# Tuning a nanobody against an acidic site on a PqqD family protein

This site mixes hydrophobic side chains with carboxylates and exposed backbone. A binder has to cover the greasy parts while compensating the polar groups for the water it displaces. The target is a PqqD family protein from Candidatus Thiomargarita nelsonii, and the binder is a nanobody, numbered sequentially.

Target sequence: MKTNKPSRKSDILLQEIGNEVFLYDPSKGNLHVLNPTAILVWNQCDGEHTLTEIEENLRENFQVADEIELHSDVIEIVQNFTELGVLSNNEVING

Starting nanobody: QVQLQESGGGLVQAGGSLRLSCAASGSITRGDAMGWYRQAPGKQREFVAISPFSILDYAGSVKGRFTISRDNAKNTVYLQMNSLEPEDTAVYYCNVIKEGTRYWGQGTQVTVSA

Here is the predicted structure of the unmutated complex.
């Protein structure tokens, strides 16, 4: 069974400023505003959760307007974090 | 680069309904979050509702009365506001989060009279 458990880089900070939540990458010196869905996914990118488990956690915490799209939504959220360079390289566990 | 135009605000009696619309001019994907905040006089701007992807999230004070929806083909987000109360009186701001950046509309006034 193939397992892909995304893991955030240890030096990326999740910061609350006022009522907003940001990712801060000290190596690049920039802030990225996160929406509530992205916050939940980010917190589960701990190397311990599969994409399916993250999807289920989203379903438990939010209303879902389109259940058919949820799986691809989770994939895209994780891909967005990958493109920002804030996740550890999981190619070591290349399935 | 994202421009937001709200419409649908106005004056309504308590118990009434309004539907707000916000169209985005620019490239919006379904992963870009679209939503609503509001600010009453003398208060901080507060979260109302947001929809990234197929997920819907609401502030507790509006849950069950307000419904957020999107028409991604029109780059438009809606807020259906039912059972309005005077406490809902505020300027309502459309909001988009795209690629880590938050964009705001100019706001539309909603006034709920007793």
């Amino acid at each position: 069974m193939k397992t892909n458990k995304p893991s955030r880089k240890s030096d990326i900070l999740l910061q609350e400023i006022g009522n907003e939540v940001f990712l801060y990458d000290p190596s690049k010196g920039n802030l990225h505003v996160l929406n509530p869905t992205a916050i939940l996914v980010w917190n589960q990118c701990d190397g311990e959760h599969t994409l399916t488990e993250i999807e289920e956690n989203l379903r438990e915490n939010f209303q879902v307007a389109d259940e058919i799209e949820l799986h691809s939504d989770v994939i895209e959220i994780v891909q967005n974090f990958t493109e920002l360079g804030v996740l550890s390289n999981n190619e070591v566990i290349n399935g | 680069q994202v421009q937001l135009q709200e419409s649908g605000g106005g004056l309504v009696q308590a118990g009434g309904s309004l539907r707000l619309s916000c169209a985005a001019s620019g490239s919006i994907t379904r992963g870009d979050a679209m939503g609503w905040y509001r600010q009453a006089p003398g208060k901080q701007r507060e979260f109302v509702a947001i929809s990234p992807f197929s997920i819907l999230d609401y502030a507790g004070s509006v849950k069950g009365r307000f419904t957020i929806s999107r028409d991604n083909a029109k780059n438009t987000v809606y807020l259906q506001m039912n059972s309005l109360e005077p406490e809902d009186t505020a300027v309502y701001y459309c909001n988009v989060i795209k690629e880590g950046t938050r964009y705001w509309g100019q706001g539309t006034q909603v006034t709920v009279s007793a």

All structures and binding changes here are computational predictions, with nothing measured. Each trial is built on, and compared with, the best design so far.

## CDR2 against the target's helices

Trial 1 makes P52Y, and predicted binding is stronger. The binder's proline touches target Asn35 and Thr37; tyrosine keeps both and reaches Ala38 and Ile77, probably filling space that proline leaves open. Binder Ile55 also gains target Leu58, while binder Ile50 loses target Pro36. P52Y carries forward.

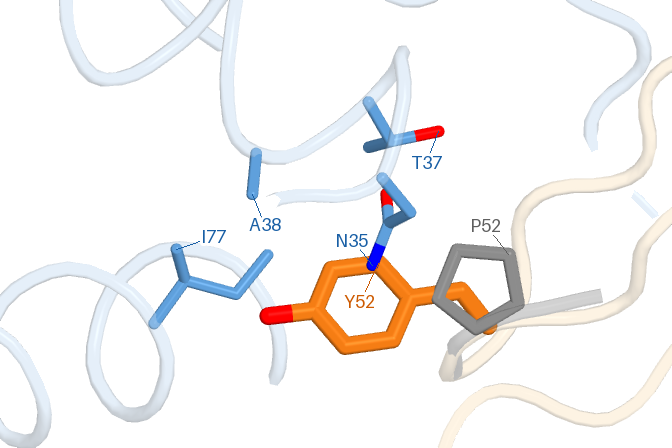
P52Y beside target Asn35, Thr37, Ala38 and Ile77, with the old side chain gray, the new one orange and target residues blue. Throughout, dashed lines are the polar contacts of just the one model drawn; some don't hold up in repeat predictions, and the text doesn't count them.

In trial 2, S54I is predicted to weaken binding sharply. Binder Ser54 hydrogen-bonds through its backbone to target Ala65 and Asp73, and through its hydroxyl to Asp73. Isoleucine keeps the backbone bonds and adds packing, including on Glu69 and Leu70, but loses the side-chain bond. Covering a carboxylate without offering it a partner may be the cost.

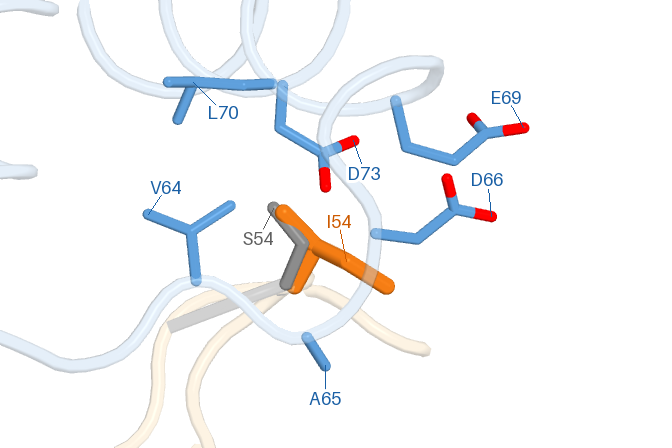
S54I among target Ala65, Asp66, Glu69, Leu70 and Asp73.

Trial 3, S54R/I97A, comes out far behind in the prediction. No reliable binding mode emerges. Arginine may be too long despite its complementary charge, or alanine may give up CDR3's packing on target Val33 and Asn35.

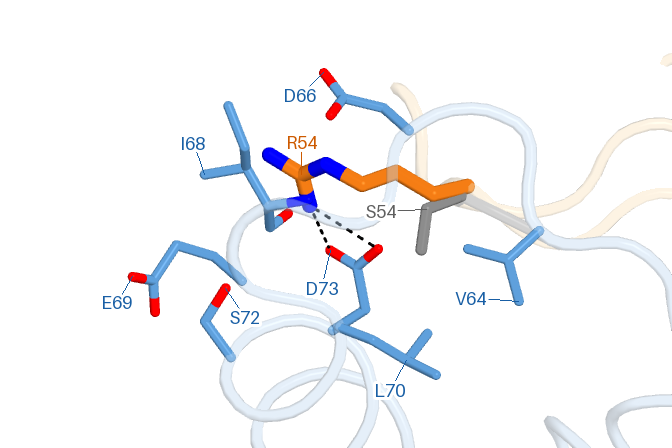
S54R near target Asp66, Glu69, Leu70 and Asp73.

With S54H in trial 4, predicted affinity is essentially unchanged. Histidine retains the backbone bonds and, like serine, hydrogen-bonds to target Asp73, which may explain why it is tolerated. Binder Arg30 gains salt bridges, including one to target Glu76, without net benefit. Serine stays.

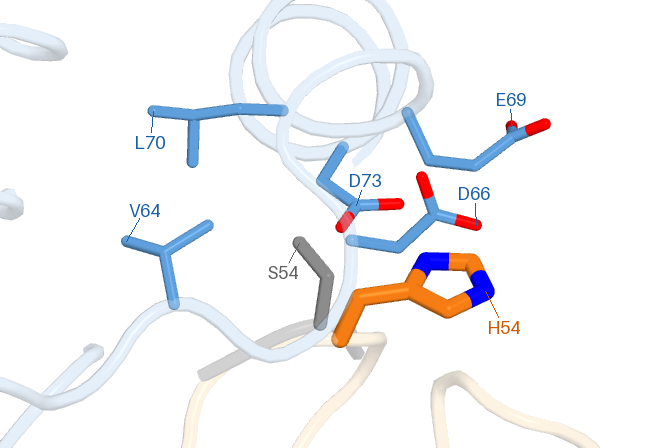
S54H with target Asp66, Glu69, Leu70 and Asp73.

Trial 5 combines Y52T/S54F and is predicted to destabilize the complex severely. The binder's placement becomes uncertain. Threonine plausibly falls short of target Ala38 and Ile77, while phenylalanine offers Asp73 no side-chain hydrogen bond. Either could be responsible.

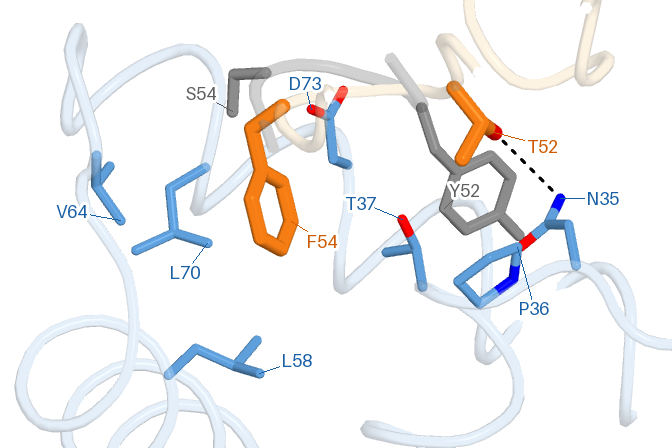
Y52T/S54F near target Asn35, Thr37, Leu70 and Asp73.

For S54W in trial 6, predicted binding is much weaker. Again there is no trustworthy pose. Tryptophan can donate a hydrogen bond as histidine does, so its bulk is the likelier problem.

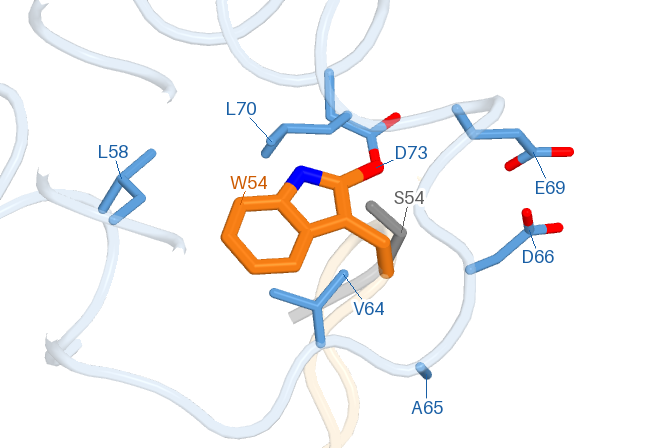
S54W near target Ala65, Asp66, Leu70 and Asp73.

## CDR3 along the target's strand

Trial 7 tests I97V/G100A, and predicted affinity is lower. Valine keeps target Val33 but loses Asn35, as does binder Ala33. Gly100's backbone hydrogen bond to target Val33 disappears, with alanine only grazing Leu31 and Val33. Glycine may permit a backbone shape needed for that bond, though the two mutations are not separated.

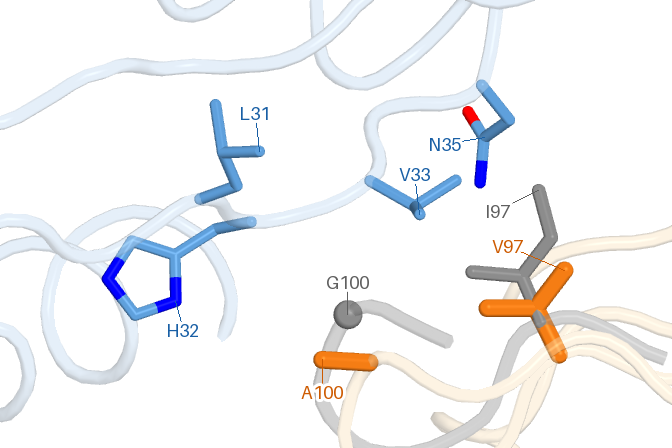
I97V/G100A beside target Leu31, His32, Val33 and Asn35.

## CDR2 between the target's helices and loop

Trial 8, Y52F/S54T, comes out ahead in the prediction. Phenylalanine keeps tyrosine's packing partners, suggesting the hydroxyl is dispensable. Threonine preserves the backbone bonds, trades serine's side-chain bond to target Asp73 for one to the Asp66 backbone, and packs on Glu69 and Leu70. It is branched like isoleucine, but its hydroxyl may make that packing affordable. Both mutations carry forward, with credit undivided.

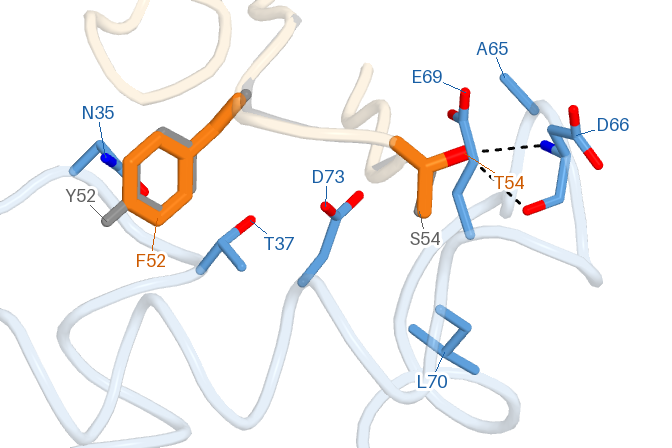
Y52F/S54T with target Asn35, Thr37, Asp66, Leu70 and Asp73.

In trial 9, L56Y/D57N is predicted to weaken binding greatly. Binder position 56 still bonds to the target's Gln63 backbone and packs on Gln63 and Ala65, and position 57 still rests on Phe62. These unchanged contacts do not explain the drop.

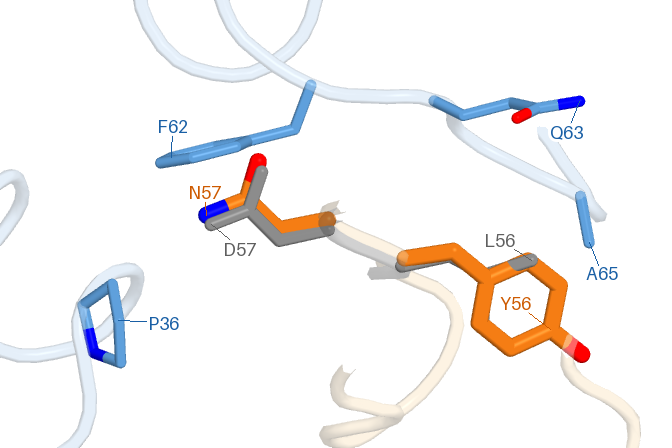
L56Y/D57N beside target Phe62, Gln63 and Ala65.

Trial 10 introduces F52W/F53Y/D57N and is predicted to stabilize the complex. Tryptophan covers the same target residues with a larger ring. Tyr53 keeps phenylalanine's packing on target Asp73, Glu76 and Ile77 and adds hydrogen bonds to Glu76 and Asn80. Asn57 bonds to target Thr37 and removes a negative charge from the binder. Framework Phe47 gains target Pro36, while binder Thr54 loses its packing on Asp73.

All three mutations carry forward, though none is isolated. Since D57N is tolerated here, L56Y becomes the likelier cause of trial 9's result.

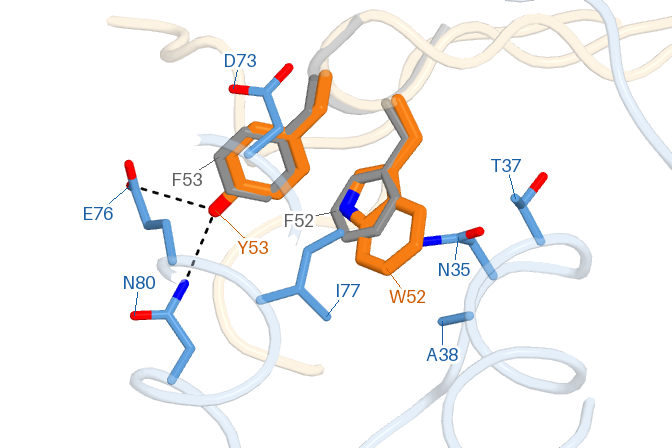
F52W and F53Y with target Thr37, Ala38, Glu76, Ile77 and Asn80.

## CDR1 and CDR2 at the acidic face

After R30K/Y53D in trial 11, predicted affinity is far lower. The complex cannot be modelled dependably. Aspartate replaces a ring lying on target Asp73 and Glu76, so repulsion is plausible. Lysine keeps Arg30's charge but may not reproduce its salt bridges to target Glu69 and Asp73.

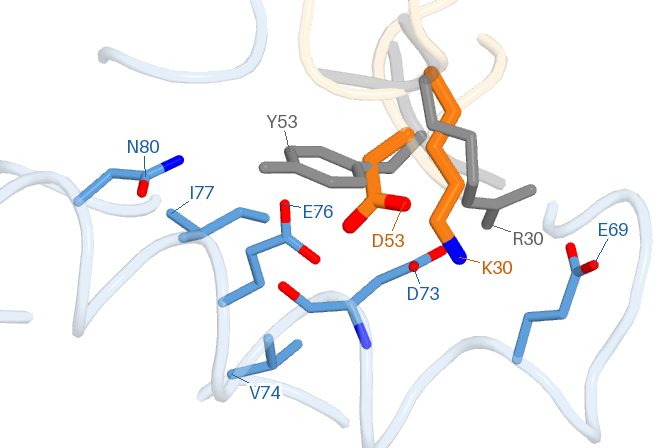
R30K/Y53D laid onto the earlier design's pose, near target Glu69, Asp73, Glu76 and Asn80.

Trial 12, W52D/Y53I/Y58T, falls far behind in the prediction. No convincing pose remains. Both rings around target Ile77 are gone and a charge enters a packing position, which could be enough, although the change at binder position 58 may contribute.

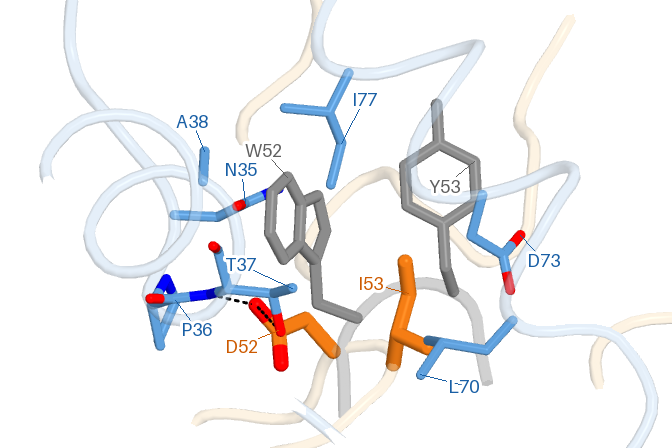
W52D and Y53I near target Thr37, Ala38, Asp73 and Ile77.

Trial 13 makes R30Y/Y53L/I97T, and predicted binding is weaker. Tyr30 packs on and hydrogen-bonds to target Asp73, but arginine's salt bridges are lost. Leu53 still touches target Asp73 and Ile77 without the bonds to Glu76 and Asn80, and Thr97 keeps Asn35 but loses Val33. Any of these losses could matter.

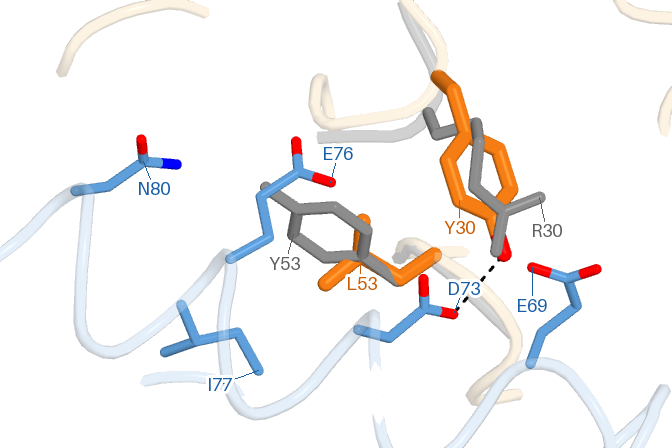
R30Y and Y53L with target Glu69, Asp73, Glu76, Ile77 and Asn80.

## The rim and the target's loop

Y58D, in trial 14, is predicted to destabilize the complex heavily. Binder Tyr58 only brushes target Gln63, and aspartate makes no lasting contact. Yet the pose shifts, breaking the binder-to-target pairs Arg30–Glu69, Tyr53–Glu76 and Thr54–Asp66. Tyrosine may support CDR2's shape, or the added charge may be unwelcome near an acidic target.

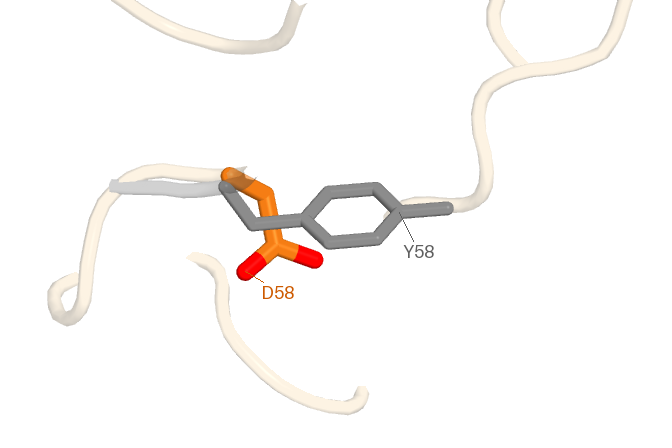
Y58D with the old binder laid onto the new pose, where no target residue is close enough to be drawn.

With R30H/T54K/G100I in trial 15, predicted affinity is lower. Lys54 forms a salt bridge with target Asp73 but gives up threonine's hydrogen bonds and packing. His30 only skims the acidic helix, and Ile100 touches target His32 without the backbone bond to Val33. The new ion pair apparently cannot offset these losses.

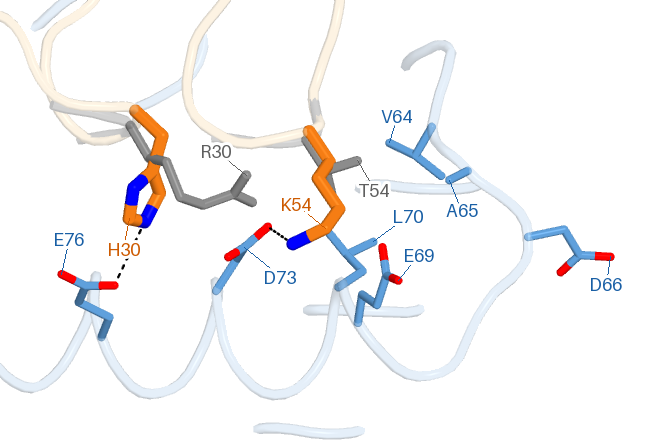
R30H and T54K near target Ala65, Asp66, Glu69, Asp73 and Glu76.

Trial 16 tests L56D/N57H, and predicted binding is much weaker. The binder has no well-defined placement. Aspartate adds negative charge where leucine packs on target Gln63 and Ala65, and histidine may not reproduce asparagine's bond to Thr37.

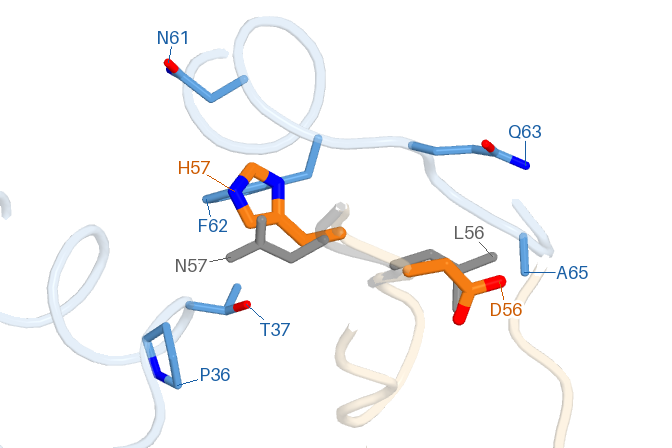
L56D/N57H laid onto the earlier design's pose, near target Thr37, Phe62, Gln63 and Ala65.

## What this target wants

The best design overall is trial 10's, carrying P52W/F53Y/S54T/D57N relative to the start. Its interface is modelled with confidence, and its predicted binding is much stronger than the starting nanobody's.

Final nanobody: QVQLQESGGGLVQAGGSLRLSCAASGSITRGDAMGWYRQAPGKQREFVAISWYTILNYAGSVKGRFTISRDNAKNTVYLQMNSLEPEDTAVYYCNVIKEGTRYWGQGTQVTVSA

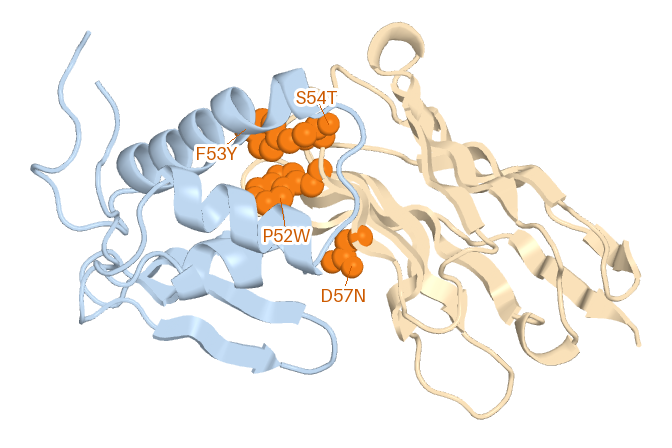
The final complex, with the target pale blue, the binder pale orange and side chains that differ from the start as orange spheres.

The predictions favor an interface carried by CDR2. Binder position 52 suits an aromatic ring reaching target Ala38 and Ile77, and position 53 a tyrosine bonding to Glu76 and Asn80. Position 54 prefers a compact hydrogen-bonding side chain such as threonine or serine, with histidine tolerated. Binder Ile55 supplies hydrophobic packing, Leu56 pairs with the target's loop backbone, and Asn57 bonds to target Thr37.

On the flanks, the favored designs keep Arg30 for the acidic helix, Ile97, Gly100 and Arg102 along the target's strands, and Tyr58 despite its slight contact. The predictions argue against new carboxylates in CDR2, bulky or purely hydrophobic side chains at 54, and giving up backbone hydrogen bonds, although much of that evidence comes from combined mutations.